The target is a methyltransferase family protein from Flavobacteriaceae.

Target sequence: MTDFSKRSRQAEAMDDPGLGVQELDRVFKDLNRTNVLLAGQRITLSAVSKLLKPGYEVKYHIADMGCGDGDMLRRLAKHCRKRGIGVTLTGIDNSDAALEIARRKSKTYPEITFFKGDLLQLETFSCDILLCTLTLHHFPDDKISRILDNFSRSARQAIIIQELQRNRVAYYLFKLFSLIFIKTKIAKEDGLISIRSGFREKELEHFADQLSEWQHTIRWQWLFRYLWVIQAKAPRIYD

Starting nanobody, numbered sequentially along the chain: DVQLQASGGGSVQAGGSLRLSCVASQNGFLKYLSGWYRQVPGSQRERVALILNGFPSYAGSVEGRFTISRDNAKNSIYLQMNNLKPEDSAVYYCRAWHPESYWGQGTQVTVSS

Here is the predicted structure of the unmutated complex.
């Protein structure tokens, strides 16, 4: 019987540096389809949209930490184009293969630029809104605290985190879902690993307490996800 | 207000090298996104290279030939352009966000065959 009392530290197969670009692209296709069917990107997009003012006089820098093949950034770019919102979009990922795919898929999006970066070694930078979707669960708790501290010194307005709930029901529902809708073995197995590496609400609240100078909203979302919005109490300006 | 001063342009034969420099008037720029764009008359400005706090990103047409770098002590970014081709001829602009976007004045690069 699978143990859900603590976060799993089992490695995901998609993180194997030996995985070729073509196979990783198939895995991303499965993941992106899964997120569409489960409305995952819509949750983050909606949260970001609430922070953006229409008009090209206000321009936002939005960074996506752990951007994968850039799907979230492309969706955000389309959304901002429709609404006349000026954005500069940056994606950061540690996988050379993922970034190759992201750059290829994003050729028609001049507002998006991709950078290789390791979240554990990343120096602070400046952006208005920082996104981190389905990425933190790859790290142990002590590393997550360090990453969040870096995020808090980098984002001016908000940090938006979407993560998986560690939940037995979610695990077995995903297992059934994957039999029907997921084509790659890697995406099936890694999806189960990700849920076991996911979070409970009290764990996220504990991390939030480490950033007590920020305002935190942690909400359970339909289909066993958490949306964690971290907002500055006053706009921050870097020197 | 932030002022960006670009320099280092000039004329060079194909295969040659040039180094562009851009100095920002305010400290603290090194935490922000910055880099280089170029423009051929009648076209939109196109991205050449950007740097985010030490991490570079390049347009495909210049990767392997151009190198962007940053010097914190001089509050400057640089573009080392090697193996220049006639299609690299353009006005080059530096750009930085603090947090709004600022443009430097252009510097002409001309590559003759």
């Amino acid at each position: 019987m699978t143990d859900f009392s603590k976060r799993s530290r089992q490695a995901e197969a998609m993180d194997d540096p030996g995985l070729g670009v073509q196979e990783l692209d198939r895995v991303f296709k499965d993941l992106n389809r899964t997120n569409v069917l489960l409305a995952g990107q819509r949750i983050t997009l909606s949260a970001v949209s609430k922070l953006l003012k229409p008009g090209y006089e206000v321009k936002y820098h939005i960074a996506d930490m752990g951007c994968g093949d850039g799907d979230m950034l492309r969706r955000l770019a389309k959304h901002c184009r429709k609404r006349g919102i000026g954005v500069t979009l940056t994606g950061i990922d540690n996988s050379d293969a993922a970034l190759e795919i992201a750059r290829r898929k994003s050729k028609t999006y001049p507002e998006i630029t991709f950078f290789k970066g390791d979240l554990l070694q990343l120096e602070t930078f400046s952006c208005d809104i920082l996104l981190c979707t389905l990425t933190l669960h790859h790290f142990p708790d002590d590393k997550i605290s360090r990453i969040l501290d870096n995020f808090s010194r980098s984002a001016r307005q908000a940090i938006i985190i979407q993560e998986l709930q560690r939940n037995r029901v979610a695990y077995y529902l995903f297992k059934l879902f994957s039999l029907i809708f997921i084509k790659t073995k890697i995406a099936k197995e890694d999806g189960l690993i990700s849920i076991r590496s996911g979070f409970r609400e009290k764990e996220l609240e504990h991390f939030a307490d480490q950033l007590s100078e920020w305002q935190h909203t942690i909400r359970w979302q339909w289909l066993f996800r958490y949306l964690w919005v971290i907002q500055a109490k006053a706009p921050r300006i870097y020197d | 207000d932030v002022q960006l001063q670009a320099s280092g342009g000039g004329s060079v034969q194909a295969g040659g090298s040039l180094r562009l420099s851009c100095v920002a008037s305010q400290n603290g720029f090194l935490k922000y996104l910055s880099g280089w764009y170029r423009q051929v008359p009648g076209s939109q400005r196109e991205r050449v290279a950007l740097i985010l706090n030490g991490f570079p990103s390049y347009a495909g047409s210049v990767e392997g030939r151009f190198t962007i770098s940053r010097d914190n002590a001089k509050n400057s970014i640089y573009l080392q352009m090697n193996n220049l081709k006639p299609e690299d001829s353009a006005v080059y602009y530096c750009r930085a966000w603090h947090p709004e976007s600022y443009w430097g004045q252009g510097t002409q690069v001309t590559v003759s065959s």

All structures and outcomes described here come from computational prediction, and none has been measured experimentally.

## Mutant 1: Leu52Gly/Asn53Gln

Leu52Gly/Asn53Gln, in CDR2, is predicted to destabilize the complex severely relative to the starting baseline. Leu52 originally rests against target Phe115 and Phe125, while Asn53 hydrogen-bonds to the target backbone at Glu123 and Thr124. The mutant cannot be placed reliably, perhaps because glycine removes hydrophobic contact and glutamine reaches too far.

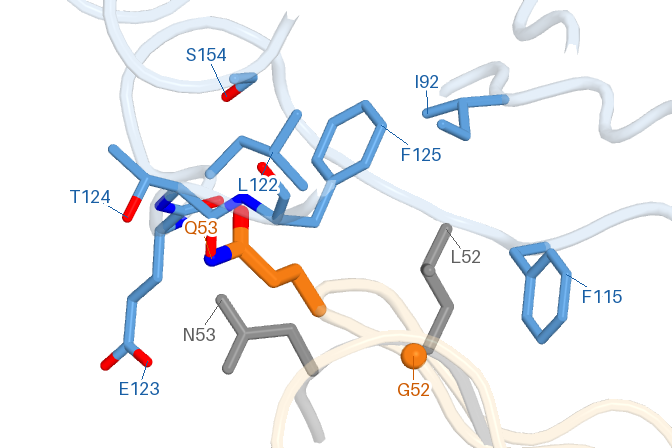
Leu52Gly/Asn53Gln on the baseline pose, with old side chains gray, new ones orange and target residues, including Phe115 and Phe125, blue. Dashes in these pictures mark polar contacts in a single prediction; a bond that most other predictions lack is treated as absent in the text.

## Mutant 2: Asn53Arg/Ser57Gln

The calculation strongly disfavors Asn53Arg/Ser57Gln. Ser57, also in CDR2, lies against target Phe115 and hydrogen-bonds to the backbone of neighbouring Phe114. No dependable pose emerges, but both replacements are longer and may disrupt close bonding to the target's main chain.

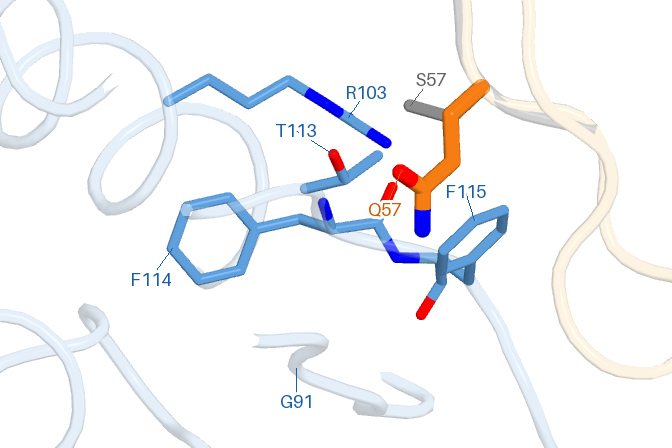
Ser57Gln on the baseline pose, near target Arg103, Phe114 and Phe115.

## Mutant 3: Phe55Tyr/Ser57Phe

Phe55Tyr/Ser57Phe is predicted to diminish binding greatly. In the baseline, CDR2 Phe55 meets target Phe115 and Leu122. A hydroxyl beside these nonpolar groups, or a ring in serine's small space, could be responsible, although the mutant's placement is uncertain.

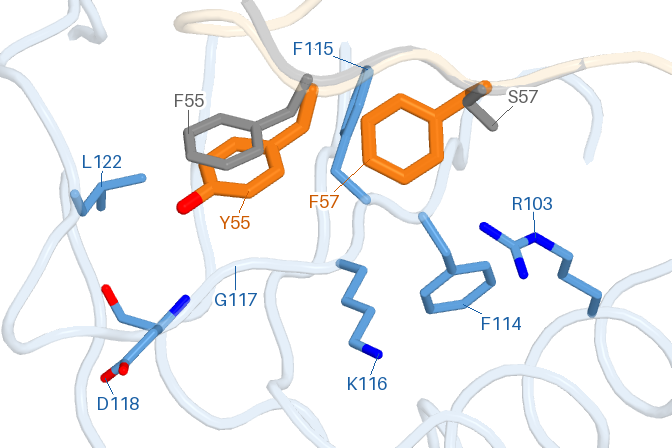
Phe55Tyr/Ser57Phe on the baseline pose, near target Phe115 and Leu122.

## Mutant 4: Tyr32Ile/Leu52Met

A large destabilization is predicted for Tyr32Ile/Leu52Met. It removes the CDR1 ring that touches target Ser126 and Tyr238 and replaces Leu52 with a more flexible chain. Without a trustworthy pose, the contacts cannot explain the loss.

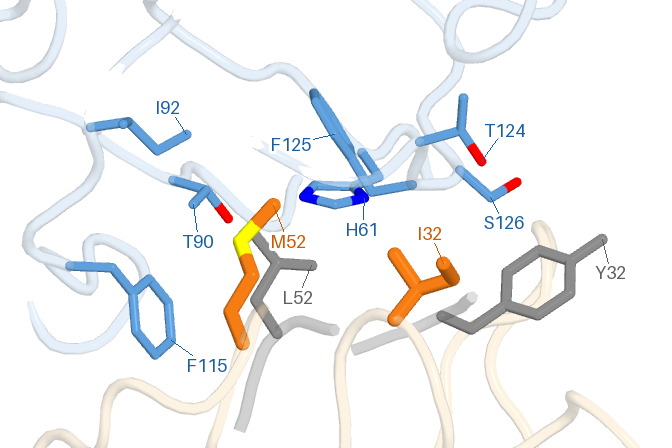
Tyr32Ile/Leu52Met with target Phe115, Phe125 and Ser126.

## Mutant 5: Tyr32Phe/Ile51Tyr

Tyr32Phe/Ile51Tyr is heavily disfavored by the calculation. Binder position 32 loses only a hydroxyl, and Ile51 merely grazes target Phe115. A bulky tyrosine might distort CDR2 itself, but the mutant has no settled pose to confirm this.

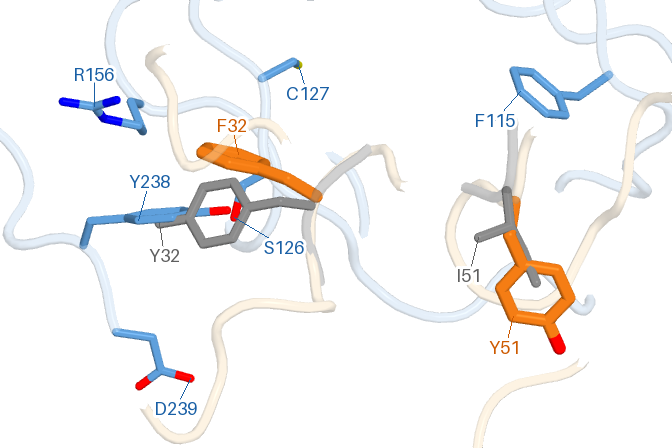
Tyr32Phe/Ile51Tyr with target Phe115, Ser126 and Tyr238.

## Mutant 6: Leu50Tyr/Ser57Gly

Predicted binding diminishes sharply with Leu50Tyr/Ser57Gly. Leu50 of CDR2 normally covers Thr113 and Phe115 on a target strand. Tyrosine may crowd that strand, and glycine lacks serine's hydroxyl; either could account for the unreliable placement.

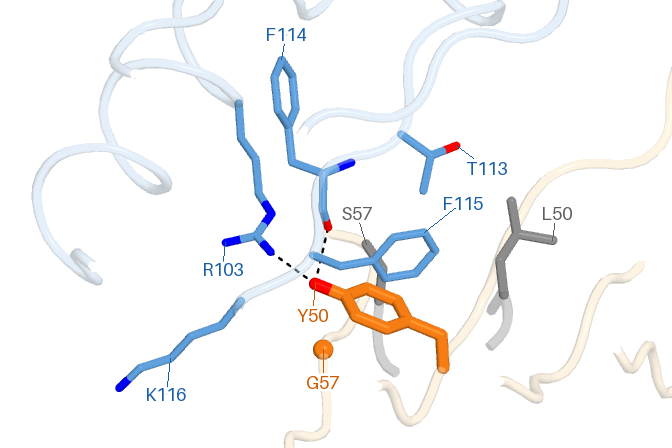
Leu50Tyr/Ser57Gly with target Thr113, Phe114 and Phe115.

## Mutant 7: Phe55Leu

Phe55Leu is predicted to stabilize the complex greatly and becomes the baseline. Leucine keeps the contacts with target Phe115 and Leu122. Elsewhere, binder Lys31 gains a hydrogen bond to target Thr124, and binder Arg70 a salt bridge with target Glu123. The smaller hydrophobic side chain plausibly lets the surrounding surfaces fit more closely.

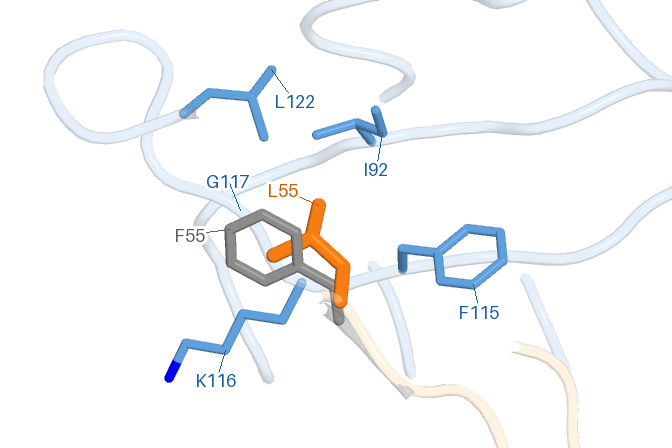
Phe55Leu with target Phe115 and Leu122.

## Mutant 8: Lys31Tyr/Leu33Gln

In CDR1, Lys31Tyr/Leu33Gln is predicted to destabilize the complex markedly. Besides bonding to target Thr124, Lys31 lies along target Phe125 and pairs backbones with Ser126, while binder Leu33 touches target Phe115. The mutant's pose is unresolved. Tyrosine may fit lysine's place poorly, and polar glutamine may be ill suited to an aromatic surface.

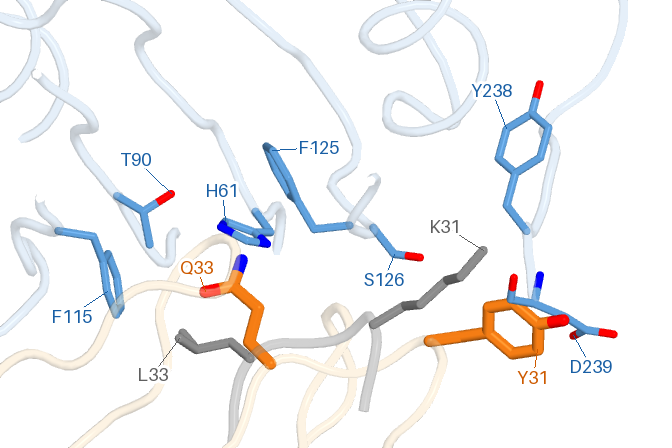
Lys31Tyr/Leu33Gln on the baseline pose, near target Phe115, Phe125 and Ser126.

## Mutant 9: Leu52Val

Leu52Val is strongly disfavored by the calculation. This mutation alone leaves the nanobody without a reliable placement. Valine is still hydrophobic but is shorter and branches earlier, suggesting that bridging target Phe115 and Phe125 depends on leucine's reach and shape.

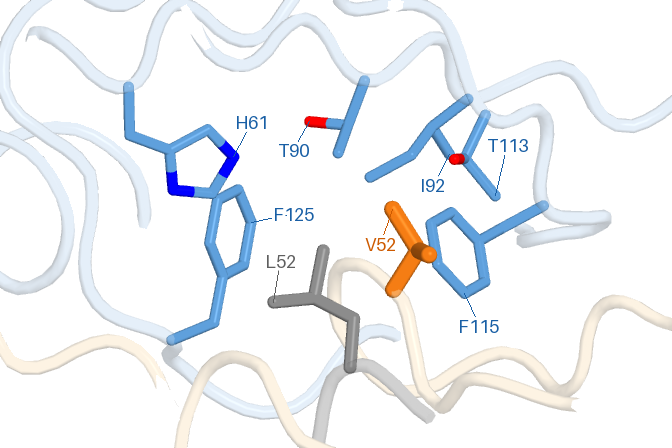
Leu52Val on the baseline pose, near target Phe115 and Phe125.

## Mutant 10: Leu30Asn/Pro99Arg

Leu30Asn/Pro99Arg is predicted to boost binding, and both mutations are carried forward. In CDR3, Pro99 only brushes target Arg156, whereas Arg99 lies against target Tyr238. Binder Tyr32, Leu33 and Arg47 gain contacts with target Asp239, His61 and Thr113, respectively, although binder Arg70 loses its salt bridge. CDR1 position 30 makes no persistent contact before or after, but an indirect contribution cannot be excluded.

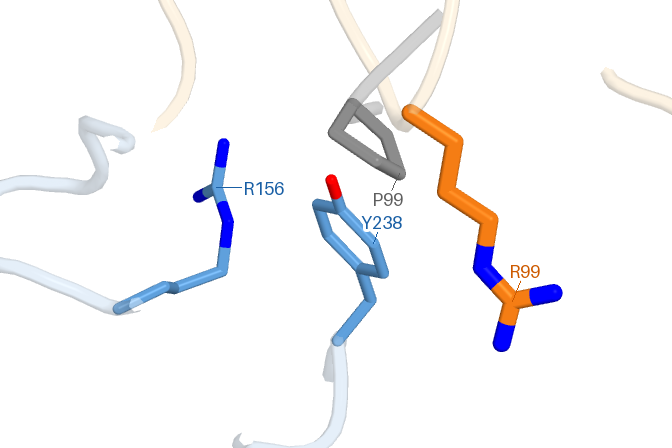
Pro99Arg with target Arg156 and Tyr238.

## Mutant 11: Ser57Asp

Ser57Asp is predicted to diminish binding severely. Aspartate forms a salt bridge with target Arg103 but gives up the hydrogen bond to the target's Phe114 backbone. Binder Tyr32 and Arg47 also lose their bonds to the target backbone at Asp239 and Pro110. In this setting, the new charge pair apparently fails to repay those losses.

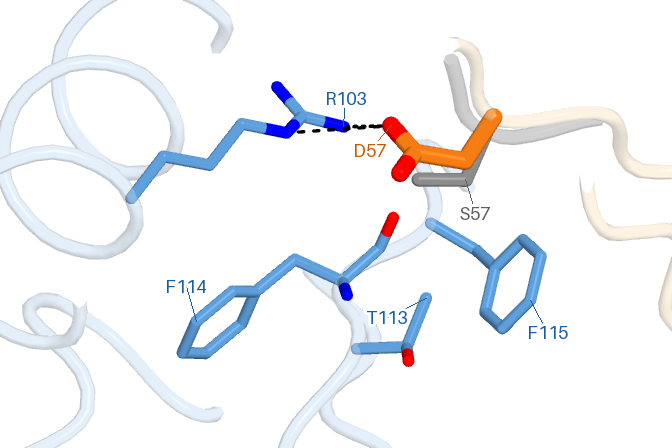
Ser57Asp with target Arg103, Phe114 and Phe115.

## Mutant 12: Tyr32Phe/Leu52Tyr

The calculation disfavors Tyr32Phe/Leu52Tyr by a wide margin. Tyr52 keeps leucine's partners, reaches target His61, Thr90 and Ile92, and bonds to the target's Ser126 backbone. However, binder Phe32 loses target Tyr238 and Asp239, binder Leu55 leaves target Leu122, and binder Arg99 trades target Tyr238 for a position near like-charged target Arg156. The added contacts seem to come at the expense of the wider fit.

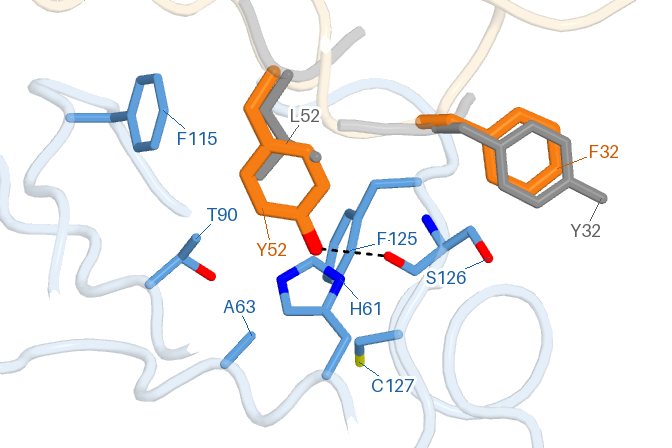
Tyr32Phe/Leu52Tyr with target His61, Phe115, Phe125 and Ser126.

## Mutant 13: Leu33Phe/Ser57Asp

Leu33Phe/Ser57Asp is predicted to stabilize the complex and becomes the baseline. Phe33 retains target His61, Thr90 and Phe115 and extends to Ile92 and Phe125. The pose shifts: Asp57 pairs with target Arg103 and bonds to the target's Lys116 backbone, while binder Tyr32 releases target Ser126 and Asp239.

Because Ser57Asp alone is strongly disfavored on the same baseline, Leu33Phe accounts for the reversal, probably by filling the hydrophobic patch more completely. Whether aspartate helps alongside it is untested.

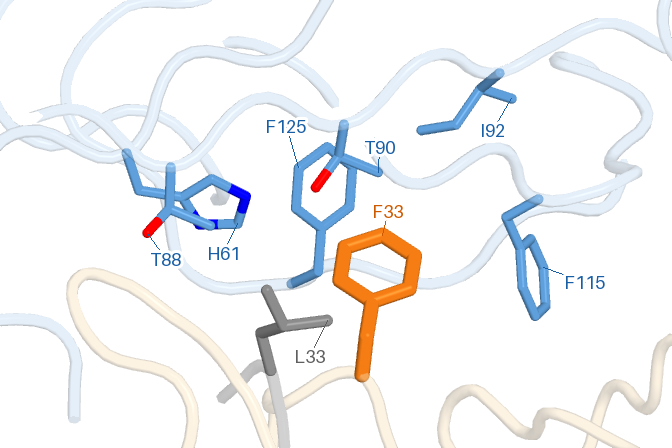
Leu33Phe with target His61, Thr90, Ile92, Phe115 and Phe125.

## Mutant 14: Leu55Pro/Arg95Tyr

With Leu55Pro/Arg95Tyr, the complex is predicted to be much less stable. In the baseline, Leu55 touches target Leu122, and CDR3 Arg95 hydrogen-bonds to target Thr113. Proline could bend CDR2 and tyrosine could forfeit that bond, but no credible pose distinguishes these possibilities.

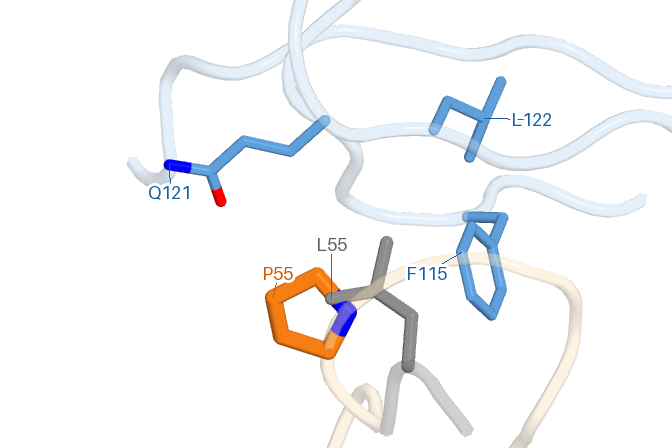
Leu55Pro on the baseline pose, near target Phe115, Gln121 and Leu122.

## Mutant 15: Lys31Phe/His98Arg

Lys31Phe/His98Arg is predicted to diminish binding drastically. Lys31 runs along target Thr124 to Ser126 and bonds to the target's Arg153 backbone, while CDR3 His98 hydrogen-bonds to target His61 and the Ser126 backbone. The mutant's placement is uncertain; phenylalanine lacks lysine's polar tip, and arginine may be too long for histidine's site.

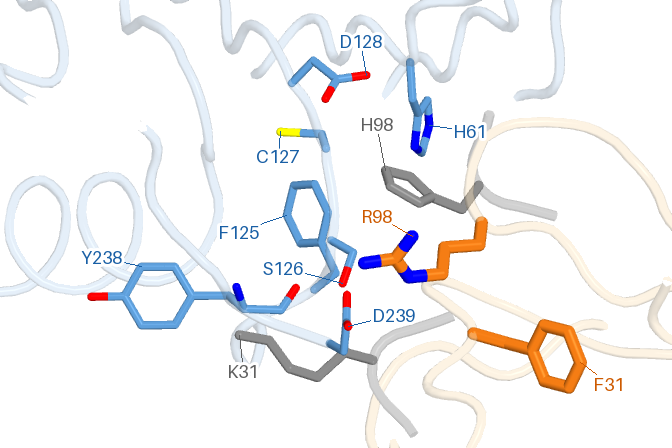
Lys31Phe/His98Arg on the baseline pose, near target His61, Phe125 and Ser126.

## The resulting design

The best design is mutant 13, which carries Leu30Asn/Leu33Phe/Phe55Leu/Ser57Asp/Pro99Arg. It is strongly favored over the starting nanobody, and its interface is predicted with confidence.

Final sequence: DVQLQASGGGSVQAGGSLRLSCVASQNGFNKYFSGWYRQVPGSQRERVALILNGLPDYAGSVEGRFTISRDNAKNSIYLQMNNLKPEDSAVYYCRAWHRESYWGQGTQVTVSS

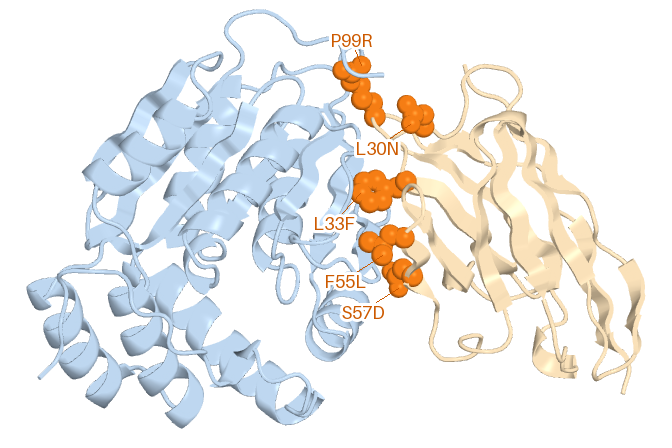
The final complex, with the target pale blue, the binder pale orange and side chains that differ from the start as orange spheres.

The predictions favor a closely fitted hydrophobic centre over target Phe115, Leu122 and Phe125, supplied by binder Phe33, Leu50, Leu52 and Leu55. The preferred size depends on position: leucine surpasses phenylalanine at 55, whereas the reverse holds at 33 when Asp57 is present.

Around this centre, they favor polar side chains that can hydrogen-bond to the target, as binder Lys31, Asn53, Arg95 and His98 do, together with Trp97 at target Thr90. Complementary charges complete the modelled interface, with binder Asp57, Arg99 and Glu100 meeting target Arg103, Asp128 and Lys59, respectively.

The clearest things to avoid are shortening binder Leu52 and introducing Asp57 without Phe33. Every other replacement of Leu52 tried is also disfavored, as are aromatics at binder position 31 and longer side chains at 53, although that evidence comes only from paired mutations. An added contact or salt bridge appears to help only when the rest of the interface can accommodate it.